The target is an FCD domain-containing protein from Paenibacillus.

Target sequence: MKREEAYLYMRDRIIDRTWDVGKSISVNDVCAMLGMSRTPVQEALTRLEQQGYVSITPQVGAFVRRPASEEVFERLLTRAALEAVTAEWAALRITAKQLDAIEAILGQMELSGLTSHEYANLNREFHRTIHLASGLSYVQRLVEQHWDYLEYAAETDQLFMDGQIKRSLAEHRMIFHGLKDGNGALTKQLMENHMVRVAHHLKRQNELTENIDNS

Starting nanobody (VHH), numbered sequentially along the chain: QVQLQESGGGLVQPGGSLRLSCAASGDNIRFIISGWYRQAPGHQRELVAVKLSEDNSLYTESVKGRFTISRDNARKMVYLQMNSLKPEDTAVYYCNALIRDLSAPDEAVETYWGQGTQVTVSS

Structure prediction before any mutation:
Amino acid sequence: MKREEAYLYMRDRIIDRTWDVGKSISVNDVCAMLGMSRTPVQEALTRLEQQGYVSITPQVGAFVRRPASEEVFERLLTRAALEAVTAEWAALRITAKQLDAIEAILGQMELSGLTSHEYANLNREFHRTIHLASGLSYVQRLVEQHWDYLEYAAETDQLFMDGQIKRSLAEHRMIFHGLKDGNGALTKQLMENHMVRVAHHLKRQNELTENIDNS
Amino acid sequence: QVQLQESGGGLVQPGGSLRLSCAASGDNIRFIISGWYRQAPGHQRELVAVKLSEDNSLYTESVKGRFTISRDNARKMVYLQMNSLKPEDTAVYYCNALIRDLSAPDEAVETYWGQGTQVTVSS
Repeated sequence: MKREEAYLYMRDRIIDRTWDVGKSISVNDVCAMLGMSRTPVQEALTRLEQQGYVSITPQVGAFVRRPASEEVFERLLTRAALEAVTAEWAALRITAKQLDAIEAILGQMELSGLTSHEYANLNREFHRTIHLASGLSYVQRLVEQHWDYLEYAAETDQLFMDGQIKRSLAEHRMIFHGLKDGNGALTKQLMENHMVRVAHHLKRQNELTENIDNS
Repeated sequence: QVQLQESGGGLVQPGGSLRLSCAASGDNIRFIISGWYRQAPGHQRELVAVKLSEDNSLYTESVKGRFTISRDNARKMVYLQMNSLKPEDTAVYYCNALIRDLSAPDEAVETYWGQGTQVTVSS
């Protein structure tokens, strides 16, 4: 459990940008902060490296990492495939109470005047409610890990500017109808198409951002 | 204001065909997403077909292979070709579309519904 505490502590500082890209992570400082020996902290760093949050260079140190845009795109496609599966099973298992909750979230997302951050939070709750309704606990954990990483890596709340919001709202309502109908096959396809479209849009935005940064 | 108007419903025998049309009003509009829903008496409205892009259309399982959604942005039309009709296809059919109005300030994008057209397949 000390390795989990160390992992969450360091991951949260990376995600909330207390530790920015390129920051050197001192094992000694983390040990002192958490009152731990080196072993659980080093094990947590290995896990963070495997997940892509840090790079460890022998004889140099451990550093906060920013993934390349191609890796981000691959992770978005992975999330799309996992959420398509959870959407299918959610349609077969969802309760009337869960449908009411999803409809309320959608109603809030459709309000005028939302900031992109407010929209992104509601959007994550829409997706979370669906994959929780699936009853696929292992897949749920994988989906949540991808959301955590991609909110950091892809800065996805910037995707929800006006030009994309109306299309996503229409797609969300189609997914909701599939859930109401108990239609697993159609709901799977609707979710997959929605998520793949968003992944392609983010890839295009990242390519434009890289061109600006390189100039 | 953009309005959607369905047409082409009617009475048909089992095995027959109908083509539903959905016309959008306005001079300068573009369909982004188009769909057809249906509602039988005593049932909830259900999604039948959706055209997500020029290359991507999805159908509920009960109509796959029999129904085809298409659209023509130049004519401001969405279509549903319904072949091999069954009594179970009897319903009011509704057009739904996400439309960009290029003549509006900010080129507004909104969702619209038609009023519905009756399809009756009698045995």

All structures here are computed, and every effect on binding is a prediction rather than a measurement.

The first trial, p.Ala108Glu/p.Glu110His in the binder's CDR3, is predicted to impair binding severely. In the starting design, Glu110 forms a salt bridge with target Lys166, while Ala108 has no stable partner. A mostly neutral histidine would give up that charge pairing, but the variant cannot be placed reliably on the target, and neither mutation can be singled out. The starting design remains the template, the best design so far, on which each trial builds.

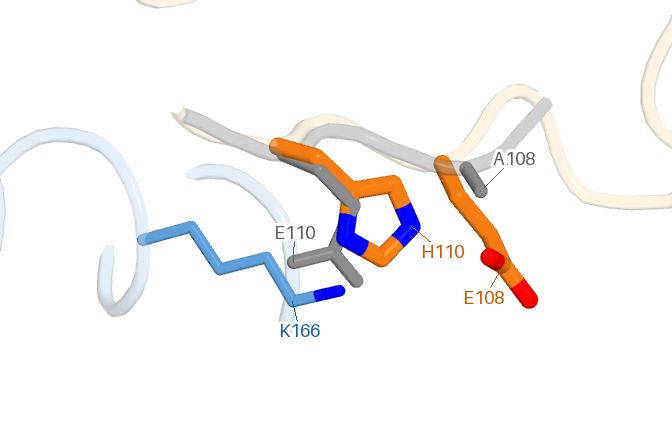
Close-up of p.Ala108Glu/p.Glu110His with target Lys166, showing old side chains in gray, new ones in orange and target residues in blue. The close-ups each come from a single predicted structure, whose polar contacts are dashed; the discussion ignores those that don't recur across predictions.

With p.Leu58Ser in CDR2, computed binding goes down sharply. Leu58 lies against target Leu186, Gln189 and Leu190, a largely nonpolar helical surface. No dependable binding geometry emerges with serine, which is probably too small and polar to cover this patch.

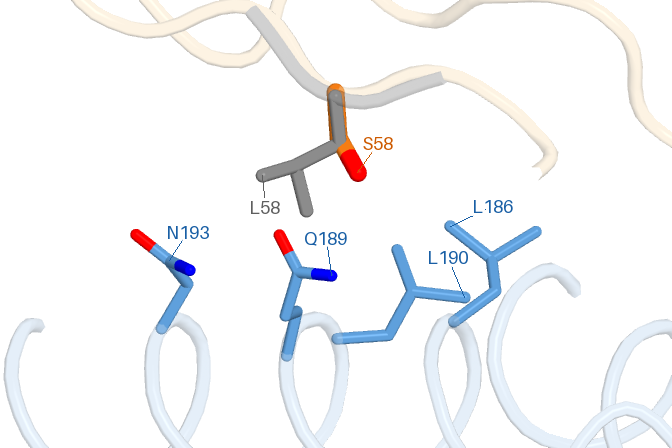
p.Leu58Ser, overlaid on the template's pose, with target Leu186, Gln189, Leu190 and Asn193.

The p.Ser53Leu/p.Leu58Val/p.Thr111Val variant is expected to be a much weaker binder. In the template, Ser53 makes no lasting contact and Thr111 only grazes target Ala170. Valine keeps position 58 nonpolar but may be too short for the target's leucines, although the variant's placement is uncertain and the other mutations could contribute.

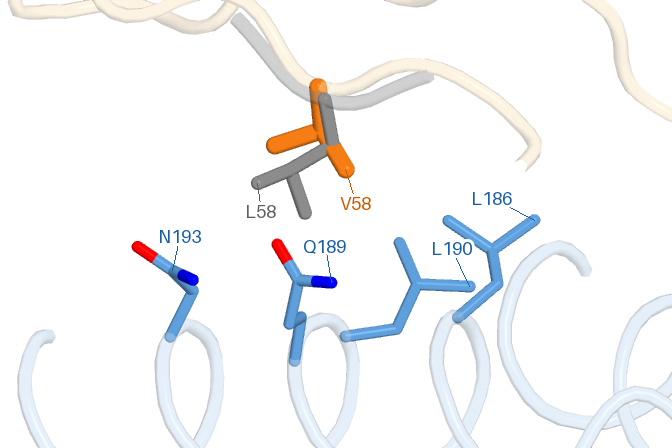
p.Leu58Val, overlaid on the template's pose, with target Leu186, Gln189, Leu190 and Asn193.

Next, p.Ser34Met/p.Ser57Thr/p.Val109Pro is predicted to impair binding greatly. Of the replaced residues, only Val109 in CDR3 steadily engages the target, at Lys166. Proline restricts the backbone and methionine needs more room than serine, but without a trustworthy model of the complex the cause stays open.

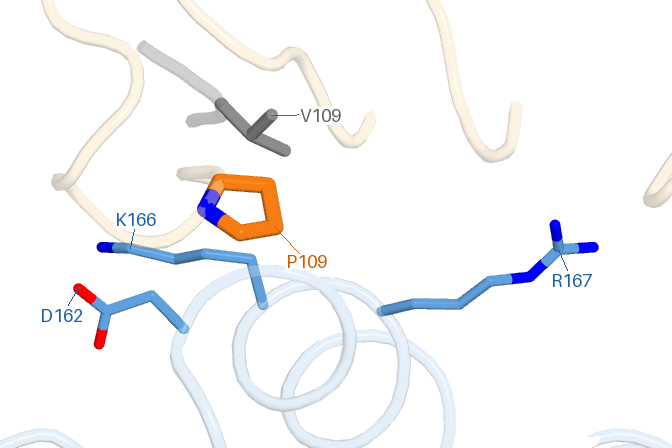
p.Val109Pro, overlaid on the template's pose, with target Asp162, Lys166 and Arg167.

For p.Leu58Phe, computed binding goes down. The variant has no well-defined position on the target. Since phenylalanine is also hydrophobic, the likely difficulty is shape: a rigid ring may not fit where leucine meets target Leu186, Gln189 and Leu190.

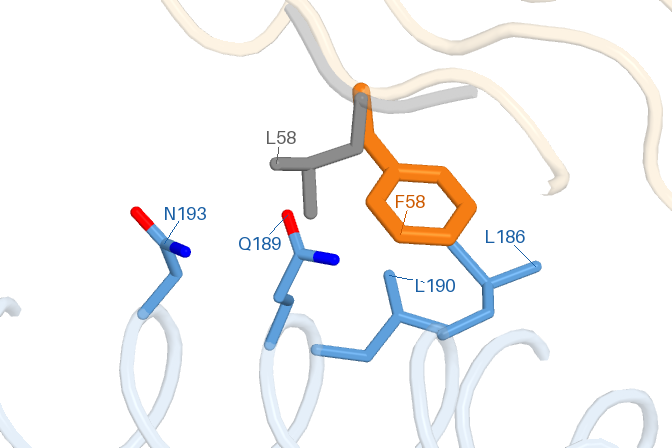
p.Leu58Phe, overlaid on the template's pose, with target Leu186, Gln189, Leu190 and Asn193.

The pair p.Leu52Gln/p.Glu110Gln leaves predicted binding about the same. In CDR2, Gln52 keeps leucine's backbone hydrogen bond to target Arg167 and its packing against Asn193, and adds a hydrogen bond to Asn193. Binder Leu47 gains a backbone hydrogen bond to target Asp181, while neutral Gln110 loses the salt bridge to target Lys166. These effects may offset one another, and the template is unchanged.

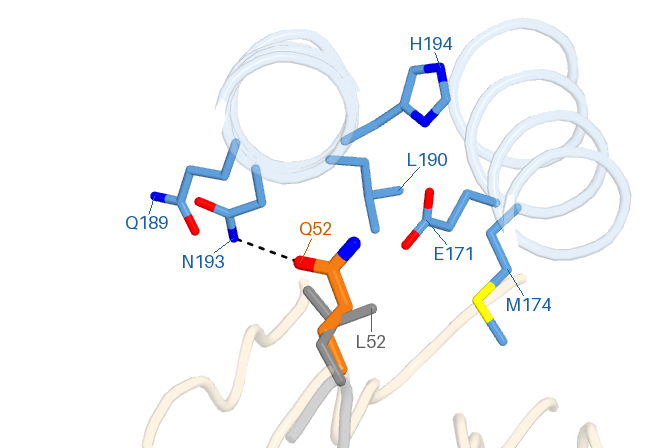
p.Leu52Gln among target Glu171, Met174, Gln189, Leu190, Asn193 and His194.

In CDR1, p.Ile32Ala has little effect on computed binding. Isoleucine rests against target Arg167, which alanine scarcely reaches, and binder Arg100 now lies near that similarly charged residue. The packing at position 32 therefore seems to matter little. The mutation is not adopted.

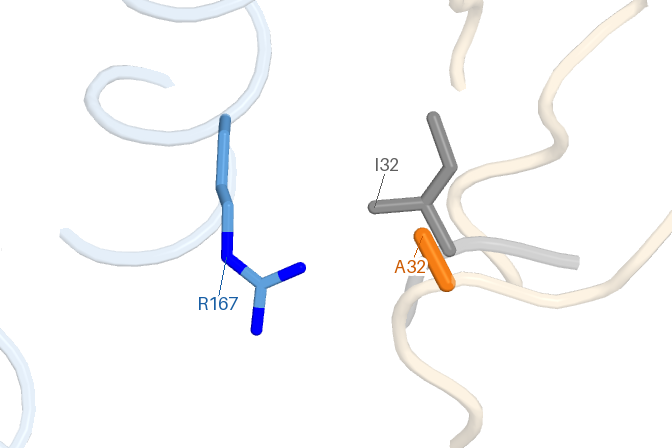
p.Ile32Ala beside target Arg167.

Introducing p.Ile33Tyr/p.Leu98Ala/p.Val109Arg is expected to give a far weaker binder. In the template, Ile33 contacts target Glu171 and Met174, Leu98 spans target Lys166, Arg167 and Ala170, and Val109 meets Lys166. The variant yields no reliable complex. Crowding by tyrosine, lost packing with alanine and repulsion between arginine and the target's basic residues are all plausible causes.

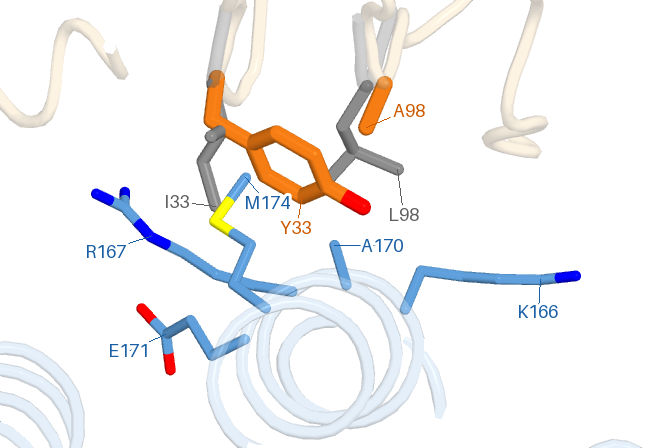
p.Ile33Tyr/p.Leu98Ala, overlaid on the template's pose, with target Lys166, Arg167, Ala170, Glu171 and Met174.

The combination p.Leu58Ile/p.Ala108Glu/p.Val109Pro is predicted to improve binding. Ile58 retains target Gln189 and Leu190 but gives up Leu186, and binder Leu47 now also reaches Leu190. In CDR3, Pro109 preserves valine's contact with target Lys166, and Glu108 newly packs against that lysine, where its negative charge may be favorable. No single mutation can take the credit, though proline is evidently tolerated in this setting. All three enter the template.

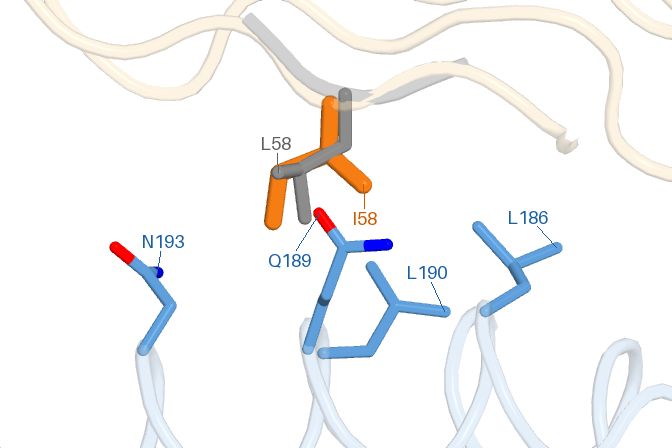
p.Leu58Ile with target Leu186, Gln189, Leu190 and Asn193.

On this template, p.Ile58Leu/p.Thr111Asn sends computed binding down. Leucine touches target Gln189 and Leu190 just as isoleucine does, while Asn111 in CDR3 loses threonine's marginal contact with target Ala170. Such small contact differences do not clearly explain the decline.

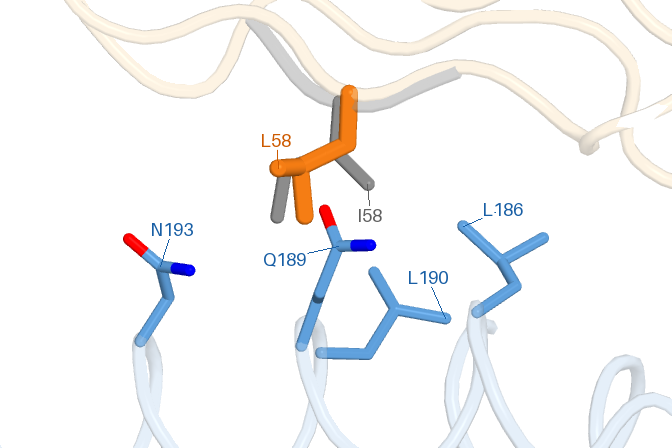
p.Ile58Leu with target Leu186, Gln189, Leu190 and Asn193.

The p.Leu52Phe variant is expected to be a stronger binder. Position 52 loses its backbone hydrogen bond to target Arg167, but the ring lies against target Met174 and Leu190 as well as Asn193. Binder Ile58 also gains contact with Asn193. Broader coverage of nonpolar surface probably outweighs the lost bond, and Phe52 is carried forward.

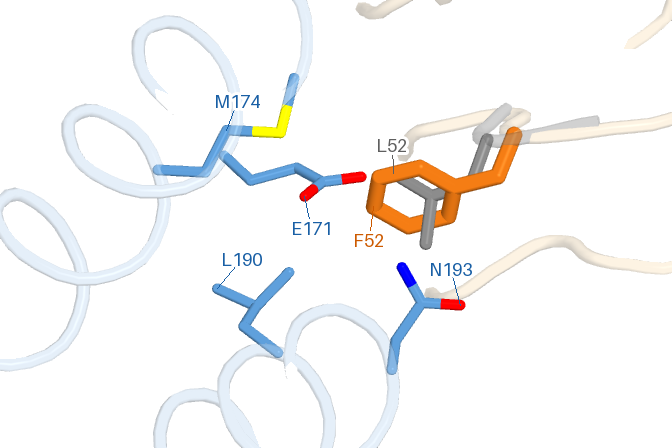
p.Leu52Phe among target Glu171, Met174, Leu190 and Asn193.

Tried alone, p.Glu110His leaves computed binding essentially level. The salt bridge to target Lys166 gives way to a glancing contact, so it appears dispensable here, perhaps because binder Glu108 supplies a negative charge nearby. However, the first trial contains the same Glu108 and His110, which suggests that their effect depends on the rest of the binder. The template keeps Glu110.

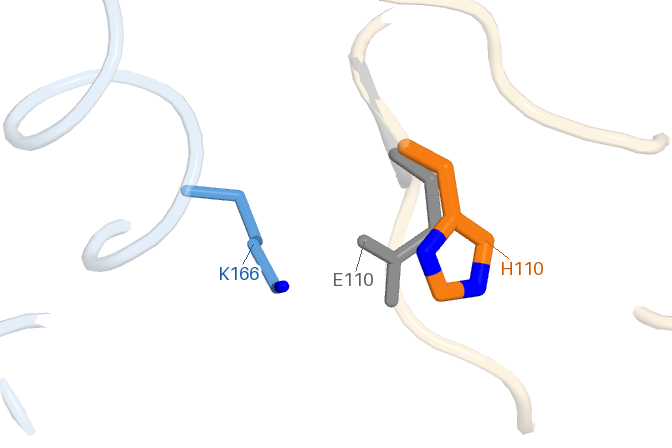
p.Glu110His beside target Lys166.

Together, p.Arg30Gln/p.Ile33Arg/p.Asn56Gly are predicted to impair binding heavily. Arg30 has no stable partner in the template, but Ile33 sits against target Met174 and Asn56 in CDR2 hydrogen-bonds to target Asn193. Arginine would bring a charge to a nonpolar contact, and glycine has no side chain to offer a hydrogen bond. Either could matter, but the variant's binding geometry is unresolved.

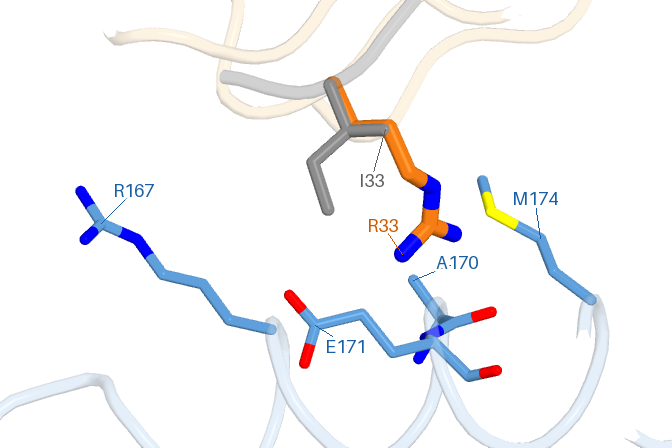
p.Ile33Arg, overlaid on the template's pose, with target Arg167, Ala170, Glu171 and Met174.

With p.Tyr59Leu/p.Arg100Leu, computed binding goes up. Tyr59 in CDR2 only brushes target Leu186 and Gln189, and neither Arg100 in CDR3 nor either new leucine holds a steady target contact. Binder Phe52 even loses its packing with target Leu190, as does binder Glu108 with target Lys166. The contacts do not explain the gain, though removing a positive charge from a loop that faces basic target residues might help. Both mutations join the template.

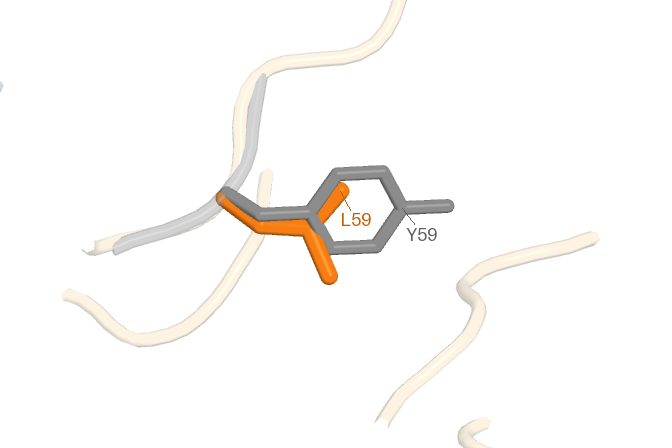
p.Tyr59Leu, with no target residue close enough to be drawn.

The double reversion p.Ile58Leu/p.Glu108Ala is expected to make a much weaker binder. In the template, Ile58 contacts target Gln189, Leu190 and Asn193, while Glu108 only skims target Gly163 and Lys166. The variant cannot be positioned with confidence. Both trials that restore Leu58 fare worse, which suggests a preference for isoleucine, although neither isolates it.

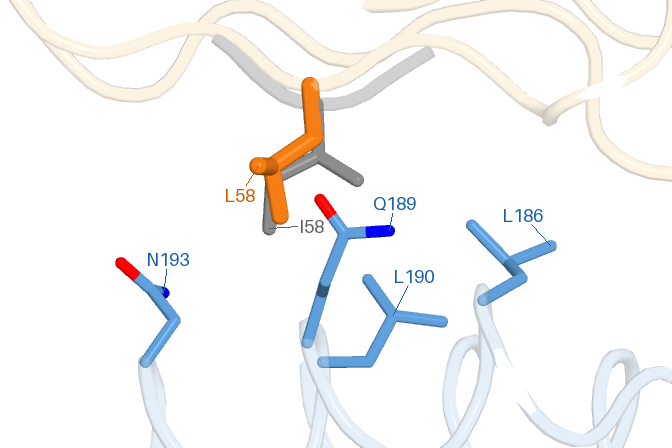
p.Ile58Leu, overlaid on the template's pose, with target Leu186, Gln189, Leu190 and Asn193.

The charge reversal p.Glu108Lys makes no appreciable difference to predicted binding. In place of glutamate's faint contacts with target Gly163 and Lys166, lysine packs against target Asp162 and forms a salt bridge with it. With acidic and basic target residues nearby, this position seems to accept either charge. Glu108 stays in the template.

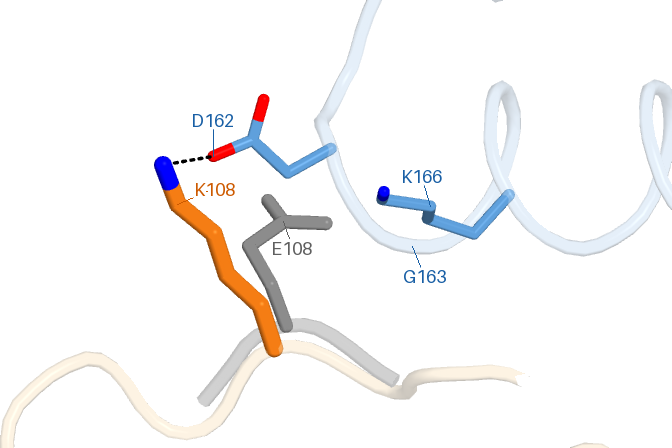
p.Glu108Lys with target Asp162, Gly163 and Lys166.

For p.Val50Met/p.Ile58Glu/p.Glu108Tyr, computed binding goes down steeply. Val50 in CDR2 lies against target Met174, where a longer side chain may crowd the interface, and Glu58 would put a charge where isoleucine covers target Leu190. Tyr108 replaces a residue with only light contacts. No dependable complex is obtained, and the three effects cannot be separated.

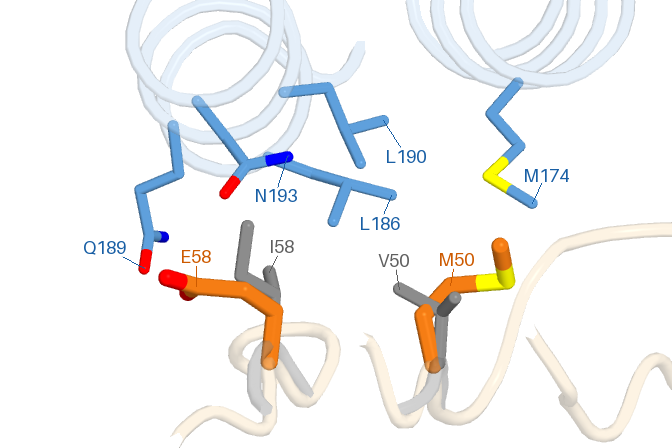
p.Val50Met/p.Ile58Glu, overlaid on the template's pose, with target Met174, Leu186, Gln189, Leu190 and Asn193.

The best design overall carries p.Leu52Phe/p.Leu58Ile/p.Tyr59Leu/p.Arg100Leu/p.Ala108Glu/p.Val109Pro. Its interface is modeled with confidence, and it is expected to be a far stronger binder than the starting nanobody.

Final sequence: QVQLQESGGGLVQPGGSLRLSCAASGDNIRFIISGWYRQAPGHQRELVAVKFSEDNSILTESVKGRFTISRDNARKMVYLQMNSLKPEDTAVYYCNALILDLSAPDEEPETYWGQGTQVTVSS

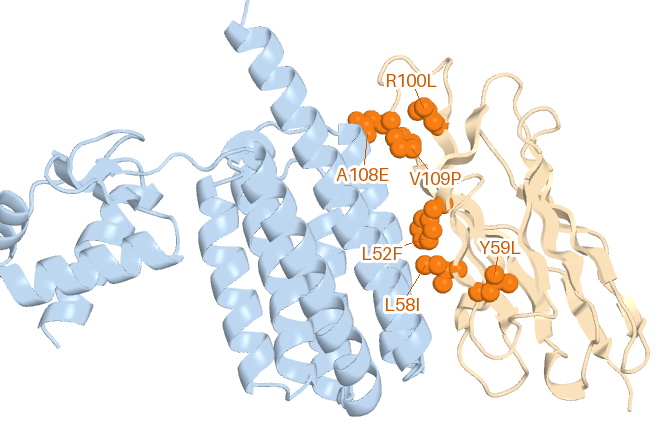
The whole final complex, with the target in pale blue, the binder in pale orange and side chains that differ from the start as orange spheres.

Against this target, the predictions favor well-fitted nonpolar side chains over the helical surface formed by its Met174, Leu186 and Leu190. Binder Ile33, Leu47, Val50 and Phe52 gather around target Met174, and the aromatic ring at 52 is the only improvement traced to a single mutation. Binder position 58 appears to need a medium-sized aliphatic side chain, preferably isoleucine. Serine and phenylalanine there each impair predicted binding on their own, and valine and glutamate occur only in combinations that fare much worse.

Around this core, the favored design keeps polar residues for hydrogen bonds, from binder Gln44, Asn56 and Thr60 to target Lys180, Asn193 and Asn183, respectively, and rests its Tyr37 against target His177. Its CDR3 meets target Lys166 through Leu98, Pro109 and Glu110. There is latitude at binder positions 32, 108 and 110, where trimming a side chain or making or breaking a salt bridge can leave computed binding about the same. The predictions argue against tyrosine or arginine at 33, methionine at 50, glycine at 56, alanine at 98 and arginine at 109, although each is tested only alongside other mutations.